# Designing a minibinder against a Kribbella DUF4192 family protein

The target is a DUF4192 family protein from Kribbella.

Target sequence: MSFENLSATWADQPLTDPVLAADAVDLMVSLGDRRRGTLTVLICDPDARYLATVLVGLPESAAADLRRPQSQLQPPADAQPPSPAELCGAVLDPVIPAVHTAPGTGLILTLGRPGPAGLTDVDRQWAHAATTICEAAGIRLLGFYTATKDGVHRNDLSATAVAA

Starting binder: SSRTKKYFIYLDPNGKILFYAEIDEDGDVEFEAFDEDEFDDESEEAIEEFEEFLERFLRRRRR

Computed backbone of the complex, before any changes:
């Protein structure tokens, strides 16, 4: 587990460093959180130093969808899970007003999920949703990570902003 | 040093707070769980895992 690389004073250091941020995510998002399916919000102060964790369990329909093999992307006609945008929006809704009371606050979001070790198209959809919401709210998104049983990976946020 | 108070909040999928913790500058923990007698197995697992996290988190803040 990469969190074993964290120094005793890691919370005094800016999580703009993606290696440090990944190690912090590895600490905050347990293997159980990854197995169950969660979205975790790390709240960072204006200097990008860790301040707080909000961890949110995903509904079972979304967790089940994350376990499903990518080649079987057609859900049952009568049971569609909420989209990544809907789920990410629901999680961020109560966070956005709090962040606006402290200008310069930044967020690191993590999808804790079961399923394959490497980044997938589903992870990119979640990262795109988070980027879209944070940009619309004027909130700094410092990074979006995927945490699986095999480790923590940073999603490429520049690809989601290609239209700009 | 990590001399600021830290906060941890765990929510269910409906946005209900399951448990909350404050960890002060000295490593003292204030913990509160809500409606614990209604917790399902996953919520009980989450609390147990949070206790393991606290041990790791506090151990890294050497004195």
């Amino acid at each position: 587990m990469s969190f074993e690389n964290l120094s005793a004073t890691w919370a005094d250091q800016p999580l703009t460093d993606p290696v440090l941020a990944a190690d912090a995510v590895d600490l905050m998002v347990s293997l159980g959180d990854r197995r169950r399916g969660t979205l975790t919000v790390l709240i960072c102060d204006p200097d990008a130093r860790y301040l707080a964790t909000v961890l949110v369990g995903l509904p079972e329909s979304a967790a089940a969808d994350l376990r499903r093999p990518q080649s079987q992307l057609q859900p049952p006609a009568d049971a569609q899970p909420p989209s990544p945008a809907e789920l990410c929006g629901a999680v961020l809704d109560p966070v956005i007003p709090a962040v606006h009371t402290a200008p310069g606050t930044g967020l690191i979001l993590t999808l804790g999920r079961p399923g394959p070790a490497g980044l997938t198209d589903v992870d990119r959809q979640w990262a795109h949703a988070a980027t879209t919401i944070c940009e619309a709210a004027g909130i700094r998104l410092l990074g979006f990570y995927t945490a699986t049983k095999d480790g923590v990976h940073r999603n490429d946020l520049s690809a989601t902003a290609v239209a700009a | 040093s990590s001399r600021t108070k830290k906060y941890f909040i765990y929510l269910d999928p409906n946005g209900k707070i399951l448990f909350y913790a404050e960890i002060d500058e000295d490593g003292d923990v204030e913990f509160e769980a809500f409606d614990e007698d209604e917790f399902d197995d996953e919520s009980e697992e989450a609390i147990e895992e949070f206790e393991e996290f606290l041990e790791r988190f506090l151990r890294r803040r050497r004195r």

All structures and binding effects described here are computed, not measured.

## Round 1: Pro13Tyr/Glu49Ala/Arg56Met

The binder's loop residue Pro13 rests on target Gly57, Leu58 and Pro59. On the binder helix, Glu49 hydrogen-bonds to target Ser30 and forms salt bridges with Arg35 and Arg36, while binder Arg56 lies against target Phe3.

Predicted affinity decreases sharply. Tyr13 reaches target Leu87 and Ala90, and Met56 still meets Phe3, but Ala49 only grazes Ser30. The lost charge pairing is a plausible cause, although the swaps cannot be judged separately.

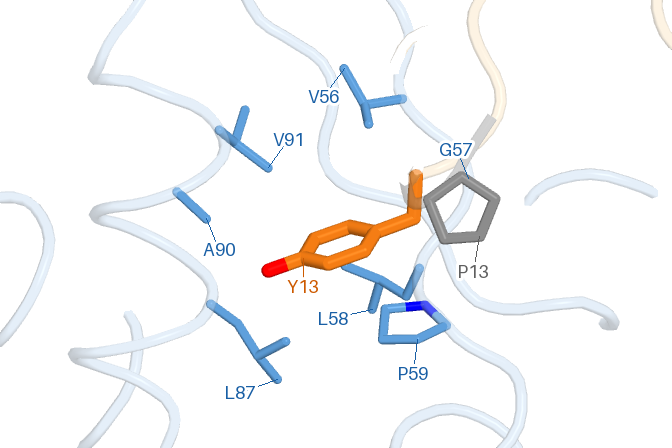
Pro13Tyr near target Gly57, Leu58 and Pro59, with the old side chain gray, the new one orange and target residues blue. Only one of the repeated predictions is pictured each time, with dashes for its possible hydrogen bonds; the text goes by what most predictions agree on, which may be fewer bonds.

## Round 2: Tyr7Pro

Tyr7, in the starting binder's first strand, pairs its backbone with target Leu51 and Thr53 and touches Ala52.

The swap causes a large decrease in predicted affinity, and the binder can no longer be placed reliably. Proline lacks an amide hydrogen and restricts backbone shape, so it probably disturbs the paired strand.

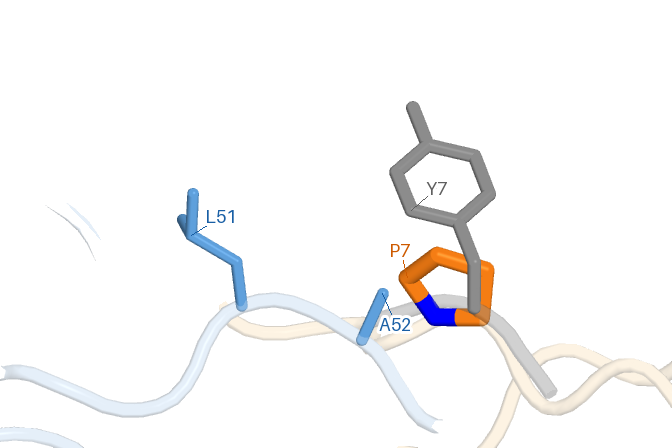
Tyr7Pro beside target Leu51 and Ala52.

## Round 3: Phe57Tyr/Arg60Ile

Late in the binder helix, Phe57 contacts target Trp10, Met28 and Tyr50. Binder Arg60 leans on target Phe3 and Leu6 and hydrogen-bonds to their backbones.

Predicted affinity increases, making this the best design so far. Tyr57 keeps target Trp10 and Met28, while Ile60 gives up the hydrogen bonds and sits among target Phe3, Leu6 and Leu27. Binder Arg59 gains a salt bridge to target Glu4. Isoleucine may suit this nonpolar patch better, though either swap could be responsible.

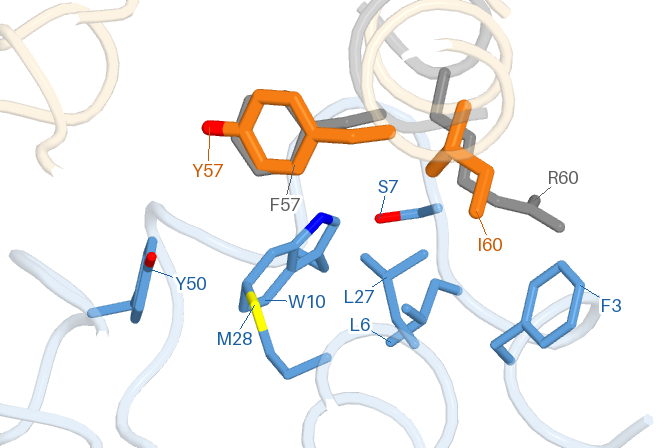
Phe57Tyr/Arg60Ile among target Phe3, Leu6, Trp10, Leu27 and Met28.

## Round 4: Ser2Asn/Tyr7Pro

Near the binder's N-terminus, Ser2 hydrogen-bonds to target Asp12. Binder Tyr7 pairs with the backbone of target Leu51 and Thr53.

Relative to the best design so far, predicted affinity decreases. Asn2 only brushes target Ala11 and Asp12, and Pro7 keeps the bond to Thr53 but loses that to Leu51. Given round 2, strand distortion by proline is the likelier cause.

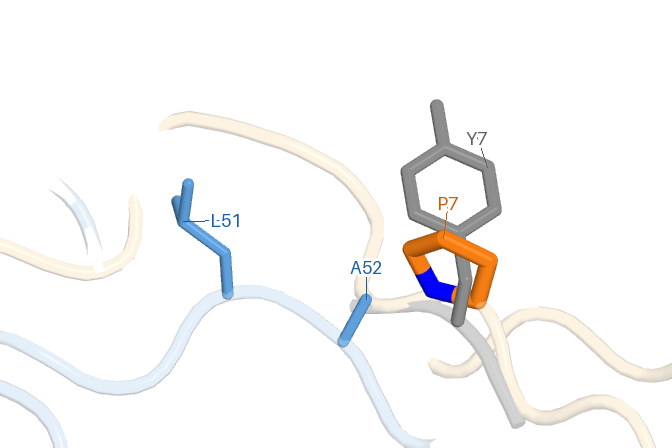
Tyr7Pro next to target Leu51 and Ala52.

## Round 5: Glu45Lys/Ile60Tyr

On the binder helix, Glu45 forms a salt bridge with target Arg35, and Ile60 contacts target Phe3, Leu6 and Leu27.

Together these swaps decrease predicted affinity. Lys45 puts a positive charge beside target Arg35, Tyr60 retains only Phe3, and the binder's salt bridges to target Glu4 disappear. Both repulsion and a poorly fitting ring may contribute.

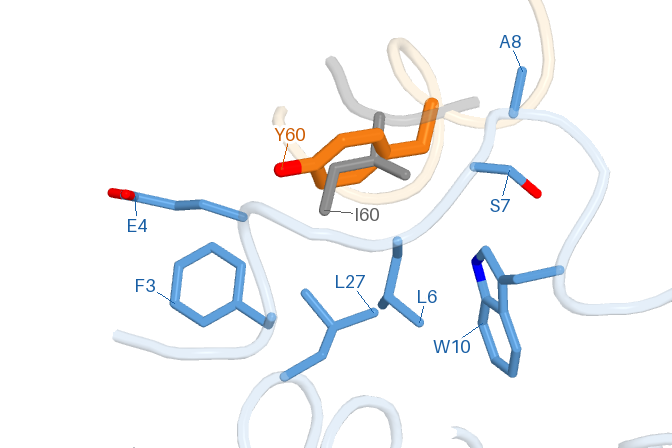
Ile60Tyr with target Phe3, Leu6 and Leu27.

## Round 6: Asp37Glu/Glu52Asn

Neither Asp37, in a binder loop, nor Glu52, on its helix, makes lasting contact with the target.

Predicted affinity is essentially unchanged, and the swaps are not kept. The new side chains also stay off the target, which probably explains their lack of effect.

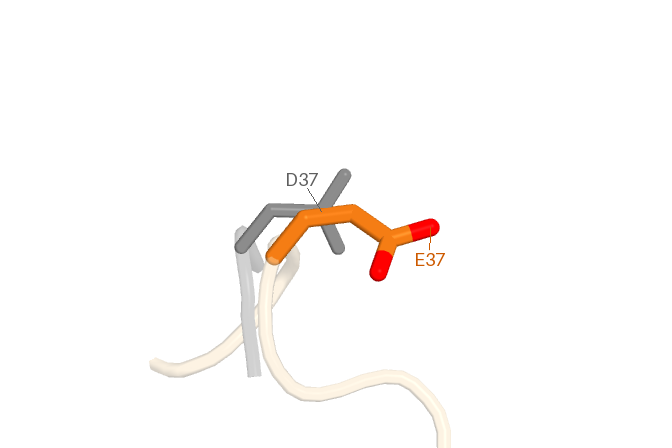
Asp37Glu, with no target residue near enough to show.

## Round 7: Arg63Asn

The binder's terminal Arg63 hydrogen-bonds to the backbones of target Glu4 and Leu6, forms a salt bridge with Glu4 and touches Ala8.

Predicted affinity holds steady, so arginine stays. Asn63 merely skims target Ala8, suggesting that the lost interactions were worth little, perhaps because a chain end is mobile and exposed to water.

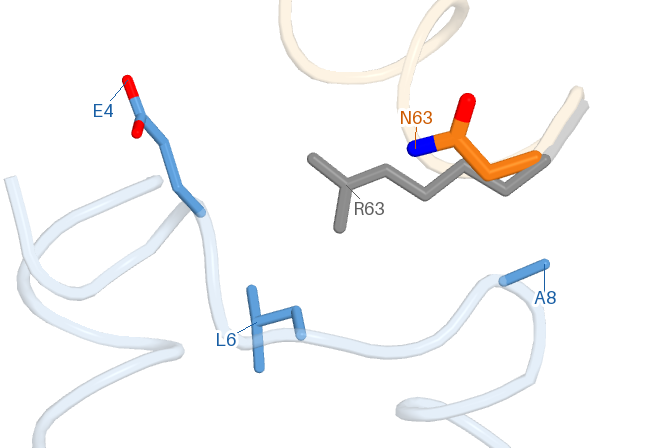
Arg63Asn near target Glu4, Leu6 and Ala8.

## Round 8: Tyr7Trp

Binder Tyr7 holds target Leu51 and Thr53 through backbone hydrogen bonds.

The larger ring leaves predicted affinity about the same and is not adopted. Trp7 makes the same bonds, consistent with a position where the backbone matters more than the side chain.

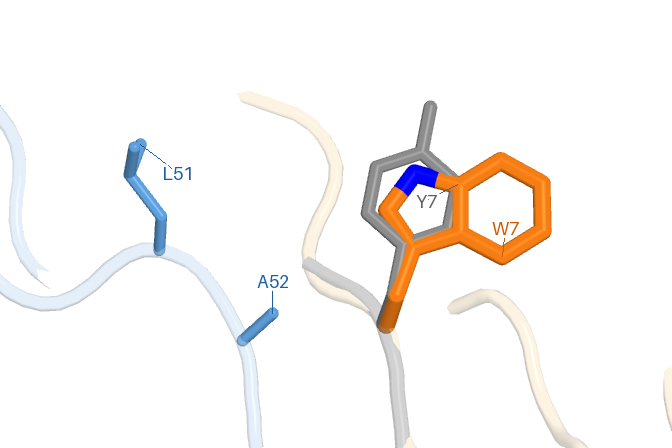
Tyr7Trp alongside target Leu51 and Ala52.

## Round 9: Glu42Asp/Glu49Asp/Glu52Asn

All three swaps lie on the binder helix. Glu42 touches target Arg36 and sits near the like-charged target Glu60. Binder Glu49 hydrogen-bonds to target Ser30 and contacts Gly32, while binder Glu52 has no regular partner.

Predicted affinity increases, and all three swaps carry forward. Asp42 still touches target Arg36, binder Asp49 and Glu45 both gain salt bridges to it, and Asn52 remains unengaged. Better charge pairing may outweigh Asp49's closeness to target Asp33, but no single swap can take the credit.

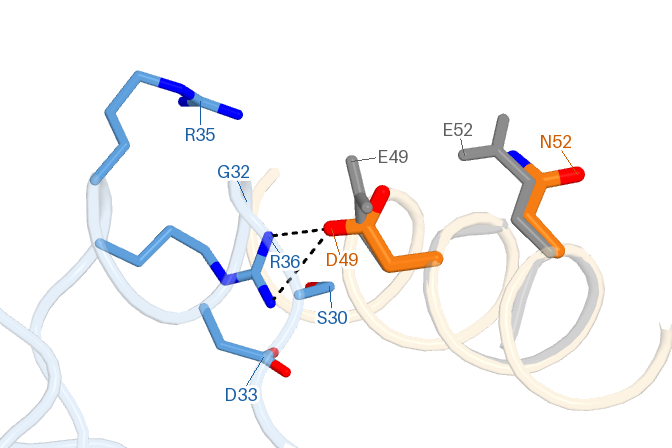
Glu49Asp/Glu52Asn with target Ser30, Asp33, Arg35 and Arg36.

## Round 10: Arg3Lys/Ile60Arg

Arg3, in the binder's opening loop, lightly touches target Asp12. Binder Ile60 now rests on target Leu6 and Leu27.

The result is a decrease in predicted affinity. Lys3 has no lasting contact. Arg60 recovers its hydrogen bonds to the target backbone but misses Leu27, and binder Arg59 loses its bridge to target Glu4. The polar bonds may be a poor trade for nonpolar packing.

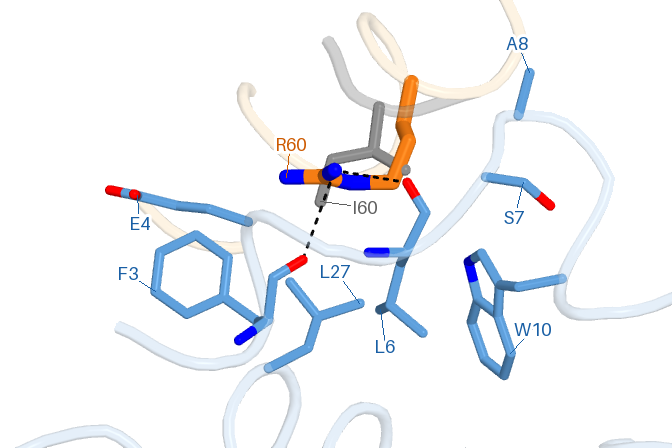
Ile60Arg among target Phe3, Glu4, Leu6 and Leu27.

## Round 11: Thr4Pro/Ile60Arg

Thr4, in the same binder loop, just reaches target Leu51, while binder Ile60 lies on target Leu6 and Leu27.

Here predicted affinity decreases steeply. Pro4 makes no stable contact, and Arg60 touches target Phe3 and Leu6 but again misses Leu27. The larger drop than in round 10 hints that proline strains the approach to the strand, though the contacts do not explain the difference.

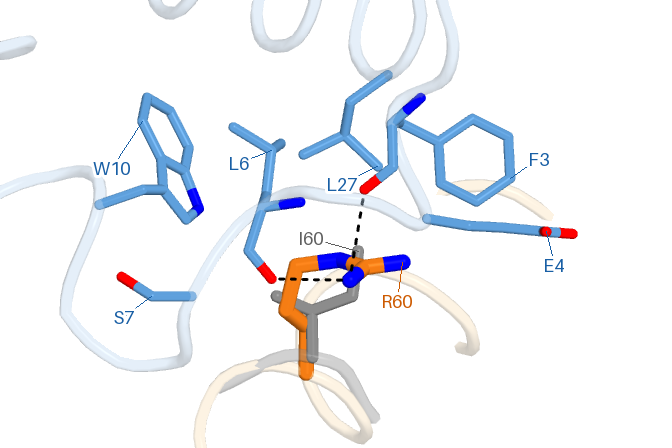
Ile60Arg beside target Phe3, Leu6, Trp10 and Leu27.

## Round 12: Tyr7Asn/Asp42His

Binder Tyr7 pairs with target Leu51 and Thr53, and binder Asp42 sits against target Arg36.

Predicted affinity hardly moves, and neither swap is retained. His42 still touches Arg36, so a negative charge seems optional there. Asn7 keeps only the Thr53 bond, which suggests that proline's earlier cost involves more than losing the bond to Leu51.

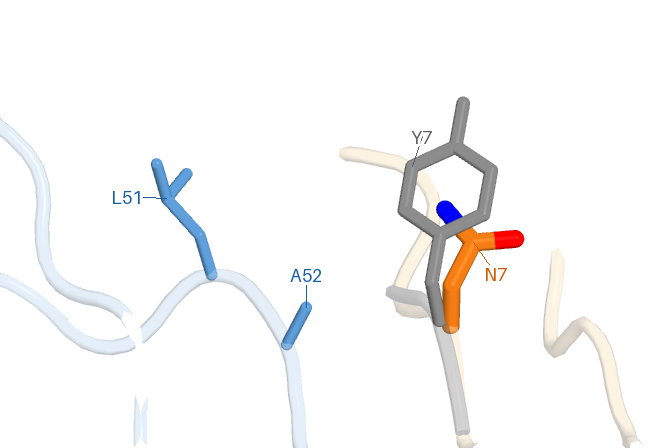
Tyr7Asn by target Leu51 and Ala52.

## Round 13: Phe8Tyr/Arg63Phe

From the binder strand, Phe8 presses against target Met28 and Thr53. Binder Arg63 engages target Glu4, Leu6 and Ala8.

Predicted affinity decreases greatly, and no trustworthy bound arrangement emerges. Since position 63 tolerates asparagine, suspicion falls on Tyr8, whose hydroxyl may be hard to bury near target Met28. A contribution from Phe63 cannot be excluded.

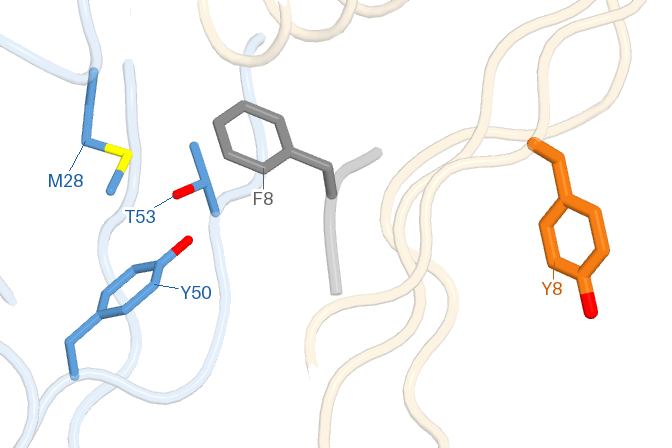
Phe8Tyr laid onto the earlier design's pose, near target Met28, Tyr50 and Thr53.

## Round 14: Phe53Leu

Midway along the binder helix, Phe53 contacts target Leu27 and Met28.

This lone swap increases predicted affinity and gives a new best design so far. Leu53 keeps both partners. Binder Phe50 now reaches target Leu55, and binder Arg56 gains target Leu27 and Ser30, although some nearby packing is lost. The smaller side chain probably lets the helix settle more comfortably.

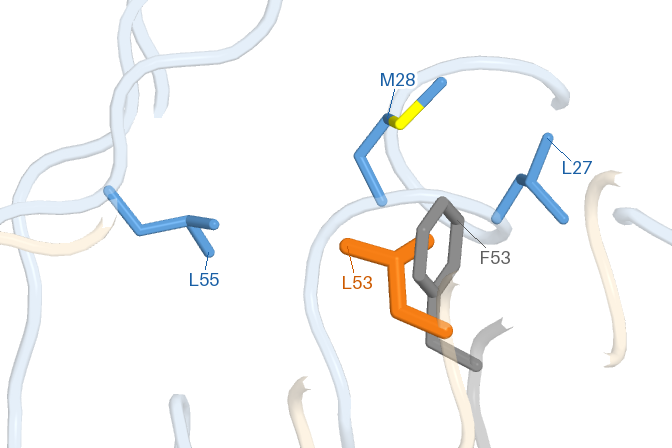
Phe53Leu with target Leu27, Met28 and Leu55.

## Round 15: Ile9Val/Leu53Phe

In the binder strand, Ile9 pairs with the backbone of target Thr53 and Leu55 and touches Val54. Binder Leu53 meets target Leu27 and Met28.

A decrease in predicted affinity follows. Val9 keeps the backbone bonds but loses Val54. Phe53 holds the same partners, yet binder Phe50 and Arg56 lose their packing against target Leu55 and Leu27, respectively. Reversing round 14 could explain the result, so valine's share is uncertain.

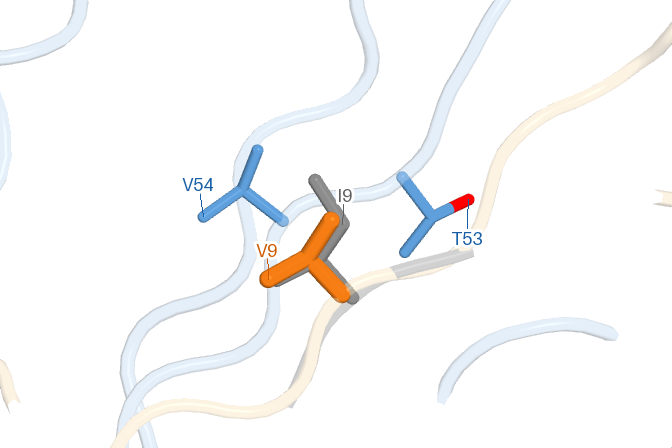
Ile9Val beside target Thr53 and Val54.

## Round 16: Ser2Asn/Leu11Ile/Asp42Glu

Binder Ser2 hydrogen-bonds to target Asp12, and binder Asp42 touches target Arg36 near Glu60. In the binder strand, Leu11 covers target Val54 and Val56 and pairs with the backbone of Leu55 and Gly57.

There is no appreciable change in predicted affinity, and the swaps are dropped. Ile11 and Glu42 reproduce the old contacts. Asn2 loses the hydrogen bond, which appears dispensable.

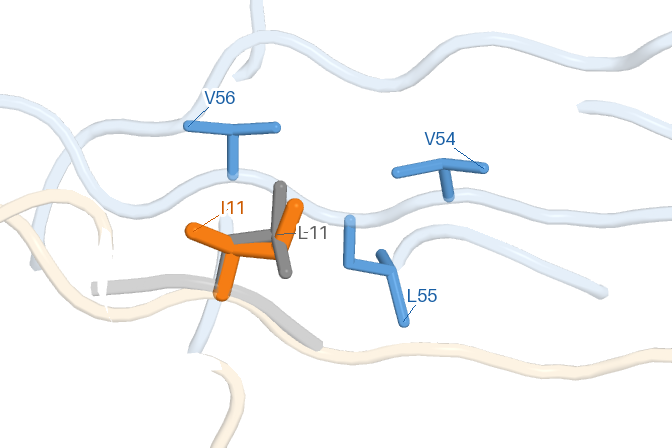
Leu11Ile against target Val54, Leu55 and Val56.

## Round 17: Arg56Thr/Arg63Ile

Binder Arg56 lies on target Phe3 and Leu27 and hydrogen-bonds to Ser30 and the Leu27 backbone. Binder Arg63 contacts target Glu4, Leu6 and Ala8.

Predicted affinity stays level, so both arginines remain. Thr56 preserves the packing without the hydrogen bonds, and Ile63 leaves the target. Binder Arg61 and Arg62 pick up contacts around target Ala8, possibly compensating.

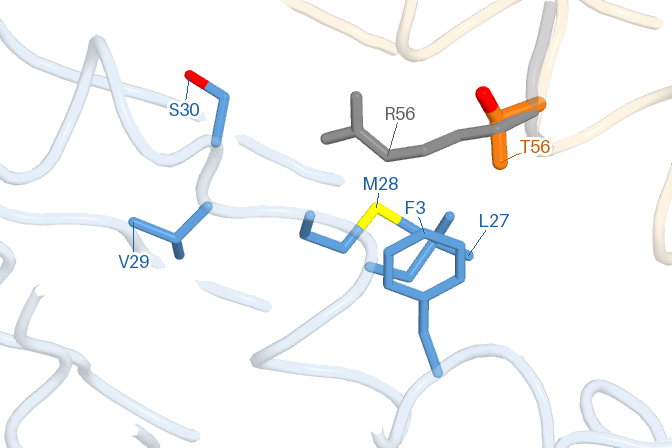
Arg56Thr near target Phe3, Leu27 and Ser30.

## Round 18: Leu11Lys

Binder Leu11 lies over target Val54 and Val56, with backbone bonds to Leu55 and Gly57.

Predicted affinity is much the same, and leucine is kept. Lys11 maintains all these contacts, presumably laying its hydrocarbon stem across the valines while its charge faces water.

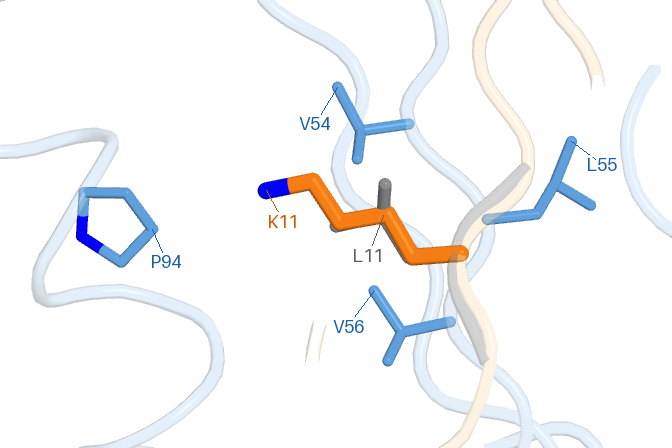
Leu11Lys with target Val54, Val56 and Pro94.

## What this target wants from a binder

The best design overall comes from round 14 and carries Glu42Asp/Glu49Asp/Glu52Asn/Phe53Leu/Phe57Tyr/Arg60Ile. Its predicted affinity is far above that of the starting binder, and its interface is modelled with confidence.

Final binder: SSRTKKYFIYLDPNGKILFYAEIDEDGDVEFEAFDEDEFDDDSEEAIEDFENLLERYLRIRRR

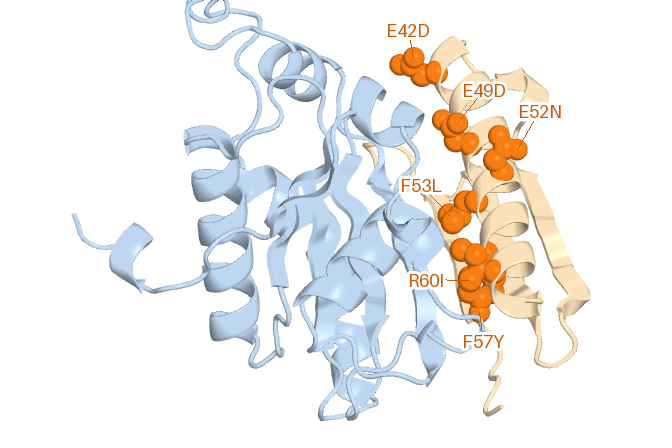
The final complex, with the target pale blue, the binder pale orange and side chains that differ from the start as orange spheres.

The predictions favor a regular binder strand whose positions 7, 9 and 11 pair with the target backbone from Leu51 to Gly57. Side chains at 7 and 11 can vary, but proline at 7 is disfavored. Phe8 against target Met28 and Ile9 against target Val54 are the safer choices.

On the helix, the predictions favor nonpolar packing against target Phe3, Leu6, Trp10, Leu27 and Met28. Leucine over phenylalanine at binder position 53 is the only gain traced to a single swap. Tyr57 and Ile60 succeed as a pair, and variants that replace Ile60 with arginine or tyrosine fare worse, always alongside another swap.

Acidic side chains at binder positions 45 and 49 complement target Arg35 and Arg36, and combinations that remove or reverse those charges decrease predicted affinity. Polar contacts from binder positions 2, 56 and 63 seem to matter less than strand pairing, nonpolar fit and this charge match.